Designing a minibinder against N-acetylmannosamine kinase

The site on N-acetylmannosamine kinase combines an exposed β-strand edge, a loop and a neighboring helix. A binder must satisfy backbone hydrogen-bonding groups while fitting among hydrophobic side chains interspersed with charges. All structures and binding changes here are computed predictions, not observations.

The target sequence is: MTLALDIGGTKLAAARVEGGRVLERLEAPTPTHDRGPEAVTRAVLDLLRPLLPGAKALGVAATGGVAEGKVTALNADTLRGWHGYDLRGALRAATGLPTAVINDADAAAWGEATHGAGRGVENFIFVTISTGVGSGLVLGGHLYLSRHGLHAEMGYMRAPNGTPLELVASGGALDRWARERGWEGAREVVRRAAADPAAEAKLAESAALIADKLADLKVMLGLERAVIGGGLGLSAGYIERVRAALGRLDPLYGLEVVPAALGADAGLIGAAGWAERSLND

The starting binder, 66 residues long, is: MKITINLADNNPDHTVDDIDDDYLRSIGLDPDDPDVAAQVDAEKEKFREKYGDSDEPPDFTIRIIR

The predicted pose of the binder on its target:
Amino acid sequence: MTLALDIGGTKLAAARVEGGRVLERLEAPTPTHDRGPEAVTRAVLDLLRPLLPGAKALGVAATGGVAEGKVTALNADTLRGWHGYDLRGALRAATGLPTAVINDADAAAWGEATHGAGRGVENFIFVTISTGVGSGLVLGGHLYLSRHGLHAEMGYMRAPNGTPLELVASGGALDRWARERGWEGAREVVRRAAADPAAEAKLAESAALIADKLADLKVMLGLERAVIGGGLGLSAGYIERVRAALGRLDPLYGLEVVPAALGADAGLIGAAGWAERSLND
Amino acid sequence: MKITINLADNNPDHTVDDIDDDYLRSIGLDPDDPDVAAQVDAEKEKFREKYGDSDEPPDFTIRIIR
């Protein structure tokens, strides 16, 4: 029995995971007034407490850069005051469990690799397109992790205008664009796409920007597949738009694009599986 | 699937009214599923009845058992 945490800027989750299945899940919003590492650690320990009996290990999916179990927030709006915080050490001390910590998109990529749409694929990228753009890489059947904690960050790759990709292609970018037009947000853009050429053009623009980076990464890394998740990424027609954008390129850049299979559980499943793999030496 | 909403002591910034359709989707629950909607509505009402009307509204956790 392995426990998992998913520590995000808006939500915290704790789970019992077995055989790639989430058996029990506890969920709470991330504290809004104090997103510092000590307050968040207390919040996740409270979530874990009912799950601790019988647990053998703890896997953690955390937003931000992770090096040697230490978490640094890459976006101050998400988590503030996280500067190499020893999350792994804090959780090991408080729970007594062997603990592994990786980035949330890396955890989701590993979940998809082991139990989802990345099974049997040696080289693939997981991309989640929601408020932001997150990604994780599986290369040679192994989760790719840099020593410094910055890796597989498609959202920080640059769009052609020099802007970080996430600021122009994400669900958050579509939300802002929609609200300037008096619409509710990205969900309304998706809803309107069949009848409103501006909505369709905006979605096609987002998908083409994603496809452009996938094409580059395909030839750089020999990718066989892109696994797309997230609220925008899984919205009606989004993957088809990514496929269409790739299909307009030379066949050299051809890449199979499929929906992610594990939904909201991907990070928890991946974090638990990673802890089991990395701690059983 | 069983859904419950429980008291949390460490996060006073949220109320059960913050559990909207988008929140449910973000944690893997389908708000258009009648069984999910009925359980969530019933749990919200129980939570409000038990913990409502404090000067500091209590926070919550959501528990999902499969």
């Amino acid at each position: 029995m392995t426990l998992a945490l998913d520590i995000g800027g808006t939500k915290l989750a704790a789970a019992r995971v077995e055989g790639g299945r989430v058996l029990e899940r506890l969920e709470a919003p991330t504290p809004t007034h104090d997103r510092g590492p000590e307050a968040v650690t207390r919040a996740v320990l409270d979530l874990l407490r009912p799950l601790l009996p019988g647990a053998k290990a703890l896997g953690v999916a955390a937003t931000g850069g992770v090096a040697e179990g230490k978490v640094t927030a890459l976006n101050a709006d998400t988590l503030r005051g996280w500067h190499g915080y020893d999350l792994r050490g804090a959780l090991r001390a408080a729970t007594g469990l062997p603990t592994a910590v990786i980035n949330d998109a890396d955890a989701a990529a590993w979940g998809e690799a082991t139990h989802g749409a990345g099974r049997g694929v040696e080289n693939f990228i997981f991309v989640t397109i929601s408020t932001g753009v997150g990604s994780g890489l599986v290369l040679g059947g192994h989760l790719y992790l840099s020593r410094h904690g910055l890796h597989a960050e498609m959202g920080y790759m640059r769009a052609p205008n020099g802007t970080p990709l996430e600021l122009v292609a994400s669900g958050g970018a579509l939300d802002r664009w929609a609200r300037e037009r008096g619409w509710e947000g990205a969900r309304e853009v998706v809803r309107r796409a069949a009848a409103d050429p501006a909505a369709e053009a905006k979605l096609a623009e987002s998908a083409a920007l994603i496809a452009d980076k996938l094409a580059d990464l395909k030839v750089m890394l020999g990718l066989e597949r892109a696994v797309i998740g997230g609220g925008l990424g899984l919205s009606a027609g989004y993957i088809e738009r990514v496929r269409a954008a790739l299909g307009r390129l030379d066949p050299l850049y051809g890449l199979e694009v499929v929906p992610a299979a594990l939904g909201a559980d991907a990070g928890l499943i991946g974090a638990a599986g990673w802890a089991e793999r990395s701690l059983n030496d | 699937m069983k859904i419950t909403i429980n008291l949390a002591d460490n996060n006073p910034d949220h109320t059960v009214d913050d559990i909207d359709d988008d929140y449910l989707r973000s944690i893997g629950l389908d708000p258009d599923d009648p069984d999910v909607a009925a359980q969530v509505d019933a749990e919200k009402e129980k939570f409000r009845e038990k913990y409502g009307d404090s000067d500091e509204p209590p926070d919550f956790t959501i528990r999902i058992i499969r």

The binder's second strand pairs with the target's edge through backbone hydrogen bonds, from I62 to target E27, I64 to target R25 and R66 to target L23. Its loop at positions 10 to 14 meets the target's loop and helix. Each mutant is compared with the parent, the best design so far, and every replacement is in the binder.

Here is the prediction for D13N: binding is down. In the parent, D13 hydrogen-bonds to target T32 and to the backbone of T32 and H33. Asparagine keeps the size but loses the charge, which may weaken those bonds. The mutant cannot be placed reliably, so its contacts are unknown.

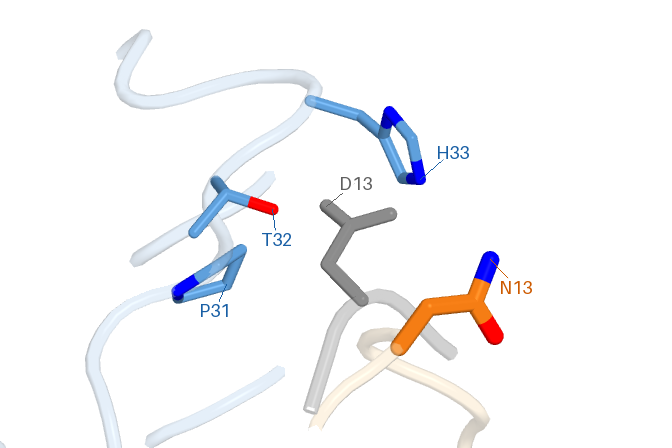
D13N beside target P31, T32 and H33, with the old side chain gray, the new one orange and the target's residues blue. Throughout, dashed lines are the polar contacts of just the one model drawn; the description keeps to bonds found in a majority of the models.

Applied to the same parent, D13Y is predicted to disfavor binding. Again the placement is uncertain. Since both an amide and a large ring fall short, this spot probably suits a compact carboxylate. D13 stays.

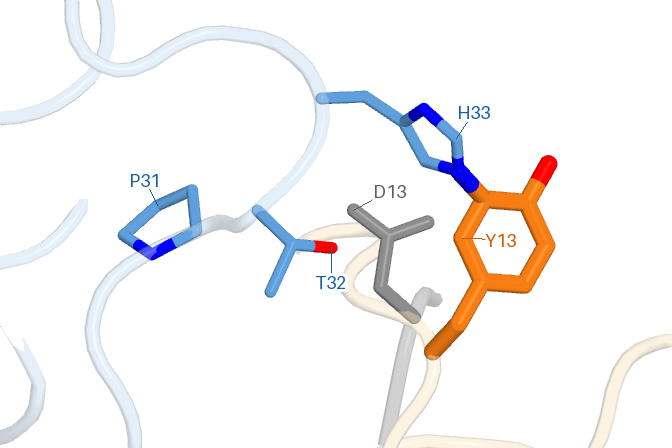
D13Y near target P31, T32 and H33.

What the H14Y and R66F mutant does to predicted binding is improve it. In the loop, Y14 keeps histidine's contact with target P29 and T32 and adds a hydrogen bond to the T30 backbone. At the C-terminus, F66 gives up a salt bridge to target D265 but rests against V22 and L23, keeping the backbone bond. Smaller contacts shift elsewhere. Either replacement could be responsible, and both enter the new parent.

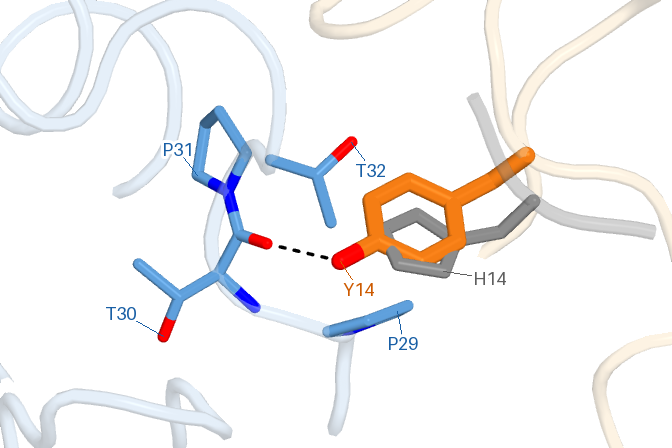
H14Y with target P29, T30, P31 and T32.

With T61V, modelled binding comes out stronger than for the parent. On the second strand, threonine touches target L47, whereas valine lies against L26. Exchanging a hydroxyl for a methyl keeps the strand-friendly branched shape and plausibly suits these leucines better. V61 is carried forward.

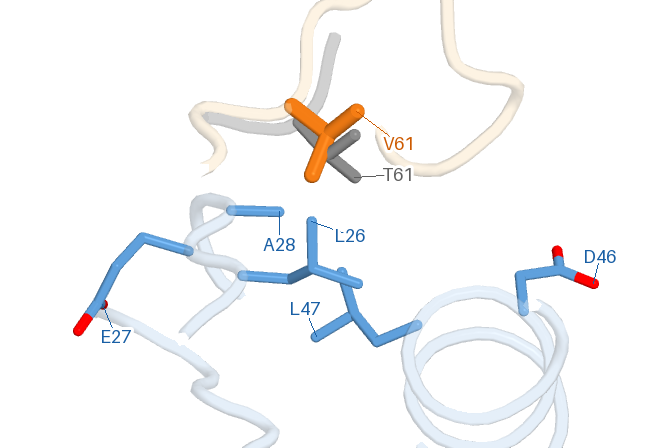
T61V among target L26, E27, A28, D46 and L47.

Predicted binding strength for the P12S and I64E mutant is far lower than for the parent. Loop residue P12 only grazes target H33, while I64 pairs with the backbone of target R25. The mutant finds no dependable position. Serine may loosen the loop, or glutamate may unsettle the strand, but the effects cannot be separated. Neither is kept.

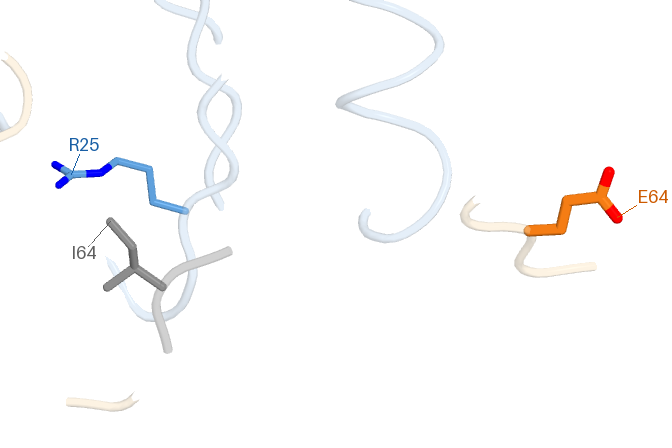
I64E beside target R25, with the mutant overlaid on the parent's pose.

Taken on its own, F60Y appears to disfavor binding in the model. Both rings sit against target P29, but the binder's Y23 loses its contact with that proline. The added hydroxyl may disturb how the two aromatic residues share it. F60 remains.

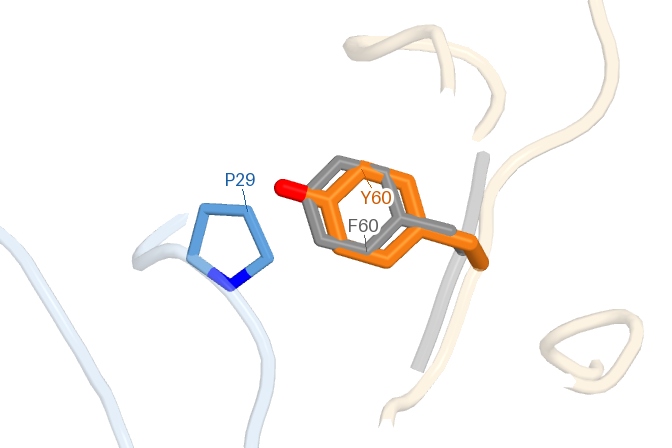
F60Y next to target P29.

Here is the computed call for R63Y: binding is sharply down. R63, on the pairing strand, forms a salt bridge with target E24 and lies along L26. Tyrosine cannot supply the charge, a likely reason for the loss, although no trustworthy arrangement emerges to confirm it. The parent stands.

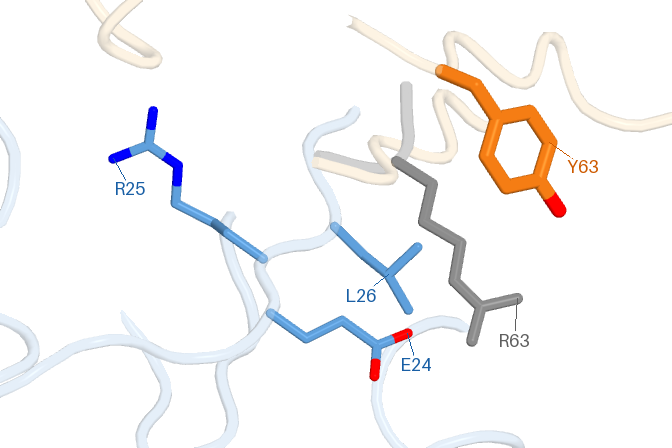
R63Y by target E24, R25 and L26, with the mutant overlaid on the parent's pose.

Applied to the parent, I62V is predicted to be binding-neutral. The backbone bond to target E27 survives, and binder N10 gains a contact with target A43. Isoleucine's extra carbon seems dispensable, but with no clear gain, I62 stays.

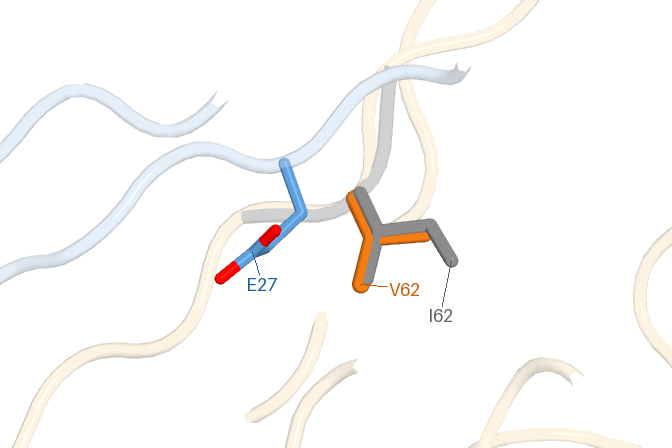
I62V beside target E27.

What K2R does to modelled binding is essentially nothing. Position 2 lies on the first strand, where neither residue touches the target consistently, and the charge is unchanged. It is not adopted.

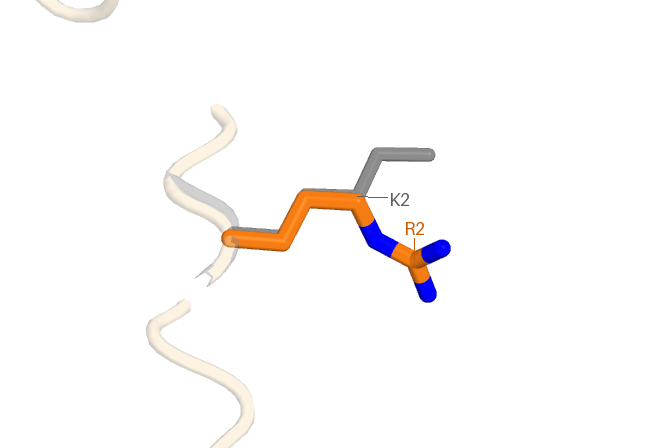
K2R, with no target residue close enough to draw.

With F66Y, predicted binding comes out about equal to the parent's. Tyrosine keeps the contacts with target V22 and L23, including the backbone bond. Binder Y23 and I64 regain contact with target K11 and R25, respectively, without evident benefit. Either ring seems acceptable, and F66 is retained.

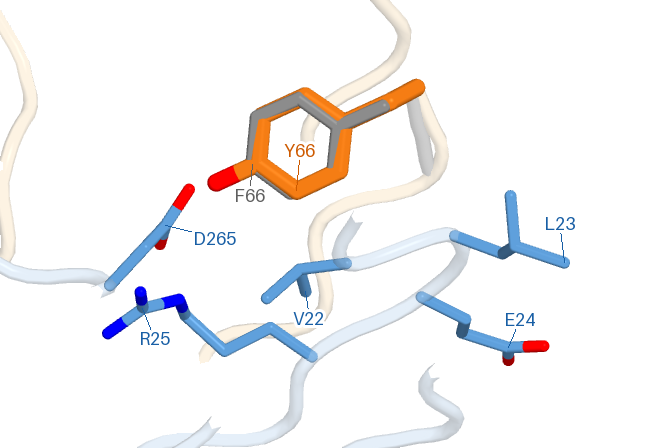
F66Y with target V22, L23, E24, R25 and D265.

Computed binding strength for D59S is higher than for the parent. Neither residue at this second-strand position has a lasting target contact, so the effect looks indirect. Binder A8 and D9 now engage target D46, and N10 reaches R42, while Y14 loses target T32 and I27 loses K11. Removing a negative charge may let the binder settle toward the target helix, though the contacts do not establish why. S59 joins the parent.

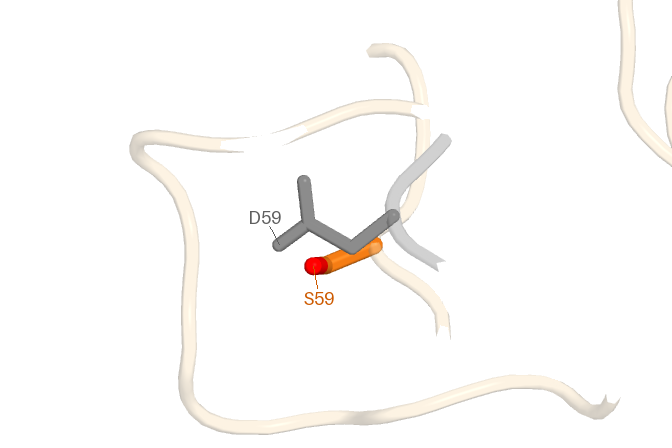
D59S, with no target residue within drawing range.

Taken together, N10E and V61T are predicted to disfavor binding. E10 gains a salt bridge with target R42 but loses asparagine's hydrogen bonds to D46, putting a negative charge beside that acid. V61, by now touching target L26, D46 and L47, reverts to a threonine touching only L47. Binder A8 and N11 also lose helix contacts. The reversal undoes an earlier gain, so glutamate's own effect is unclear. Both are dropped.

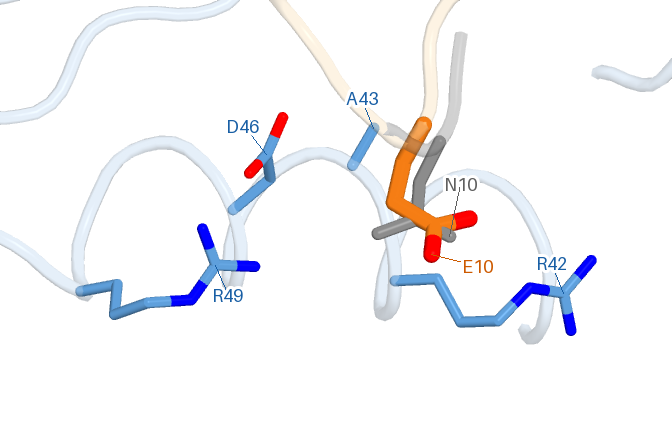
N10E among target R42, A43, D46 and R49.

Here is the prediction for I62Q: binding is far down. The parent's I62 bonds to target E27 through its backbone, and the mutant has no reliable placement. Because valine is tolerated, a branched hydrophobic side chain may be what holds this strand in shape for pairing. I62 stays.

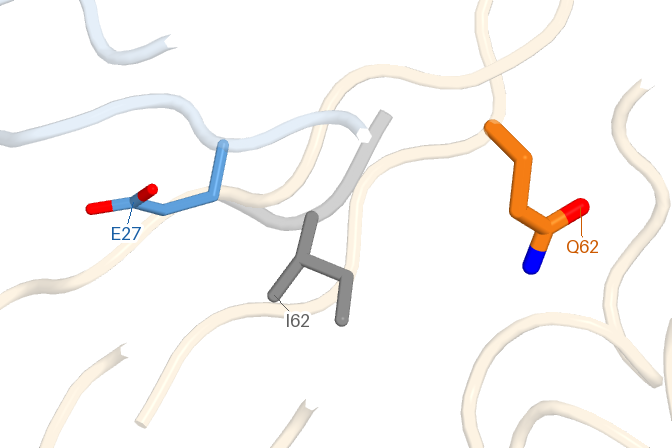
I62Q near target E27, with the mutant overlaid on the parent's pose.

Applied to the parent, R25F with R63K disfavors binding in the model. On the binder's first helix, F25 replaces a like-charge approach to target R187 with direct contact. K63 keeps the salt bridge to target E24 and the contact with L26. These contacts do not explain the decline, and neither replacement can be singled out. Both arginines remain.

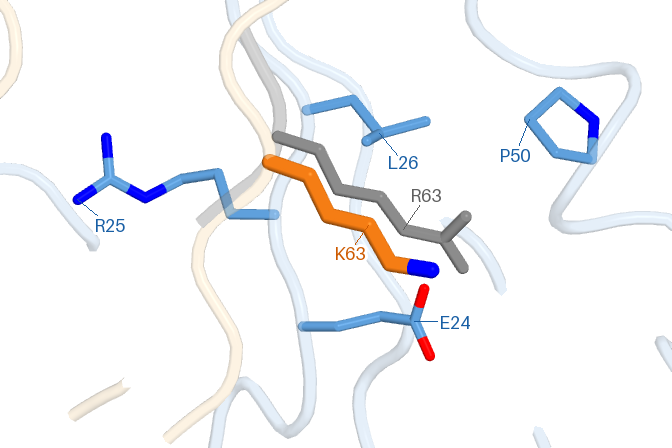
R63K with target E24, R25, L26 and P50.

What R63F does to predicted binding is reduce it greatly. The mutant cannot be positioned with any certainty, and phenylalanine cannot reproduce arginine's salt bridge to target E24. Both aromatics fare badly here, whereas lysine preserves the contacts, suggesting a need for a flexible, positive side chain. R63 is kept.

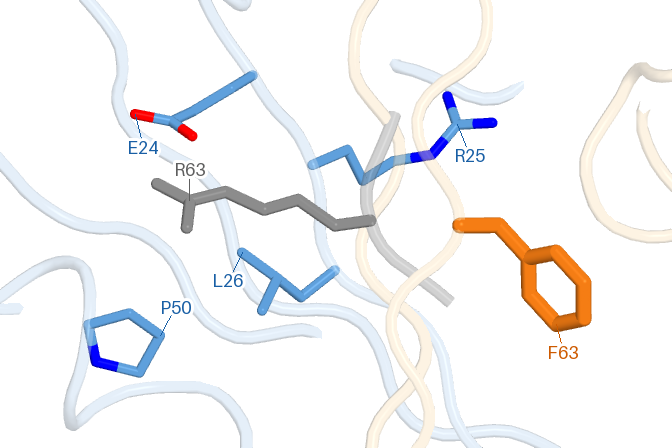
R63F by target E24, R25, L26 and P50, with the mutant overlaid on the parent's pose.

With A8L, computed binding comes out about equal to the parent's. On the first strand, leucine extends alanine's contact with target D46 to include L47. However, binder D9 loses its bond to D46 and N11 its contact with A43, so gains and losses may cancel. A8 stays.

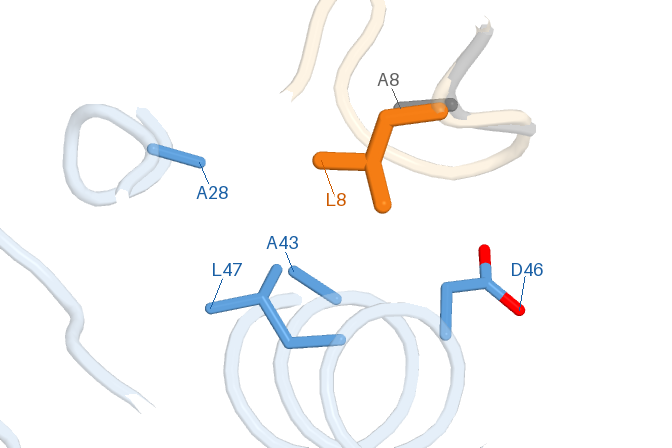
A8L among target A28, A43, D46 and L47.

Predicted binding strength for the N11S and Y14W mutant is lower than for the parent. N11 bonds to the target P29 backbone and touches P31 and A43, whereas the shorter serine merely brushes H33. W14 retains P29 but loses tyrosine's bond to T30. Binder contacts with target R42 and D46 also fall away. The loop seems less well anchored, though either replacement could be the cause, and neither is kept.

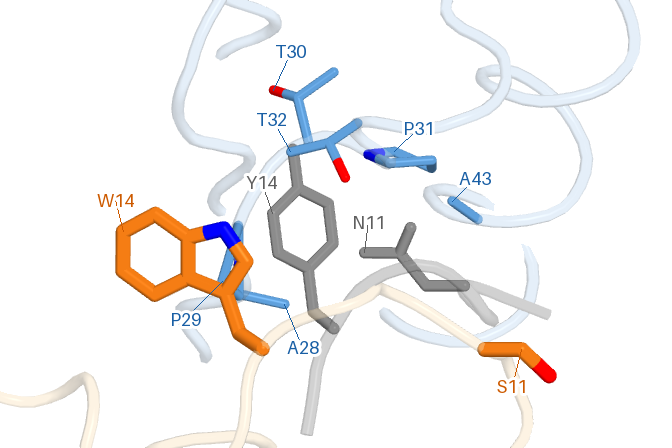
N11S and Y14W with target A28, P29, T30, P31, T32 and A43.

The best design carries H14Y, D59S, T61V and R66F, and is predicted to bind far better than the start, with a confidently modelled interface. Its sequence is: MKITINLADNNPDYTVDDIDDDYLRSIGLDPDDPDVAAQVDAEKEKFREKYGDSDEPPSFVIRIIF

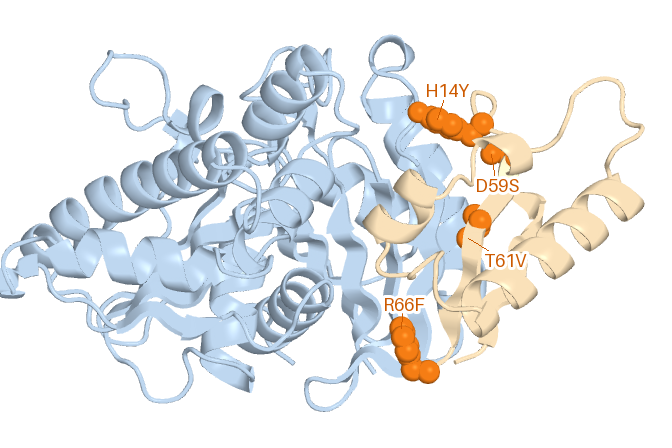
The final complex, with the target pale blue, the binder pale orange and side chains that differ from the start as orange spheres.

The predictions favor a binder that pairs with the target's strand edge through positions 62, 64 and 66. Along that strand they favor serine over aspartate at 59, phenylalanine at 60 against target P29, valine at 61 by the target's leucines, a branched hydrophobic residue at 62 and arginine at 63 facing target E24. In the binder's loop, they favor aspartate at 13, which bonds to target T32 and, in the final design, forms a salt bridge with R35. Support for N10, N11, Y14, I64 and a ring at 66 is less direct, coming from paired replacements. The predictions argue against asparagine or tyrosine at 13, an added hydroxyl at 60 or 61 and, most strongly, glutamine at 62 or an aromatic residue at 63.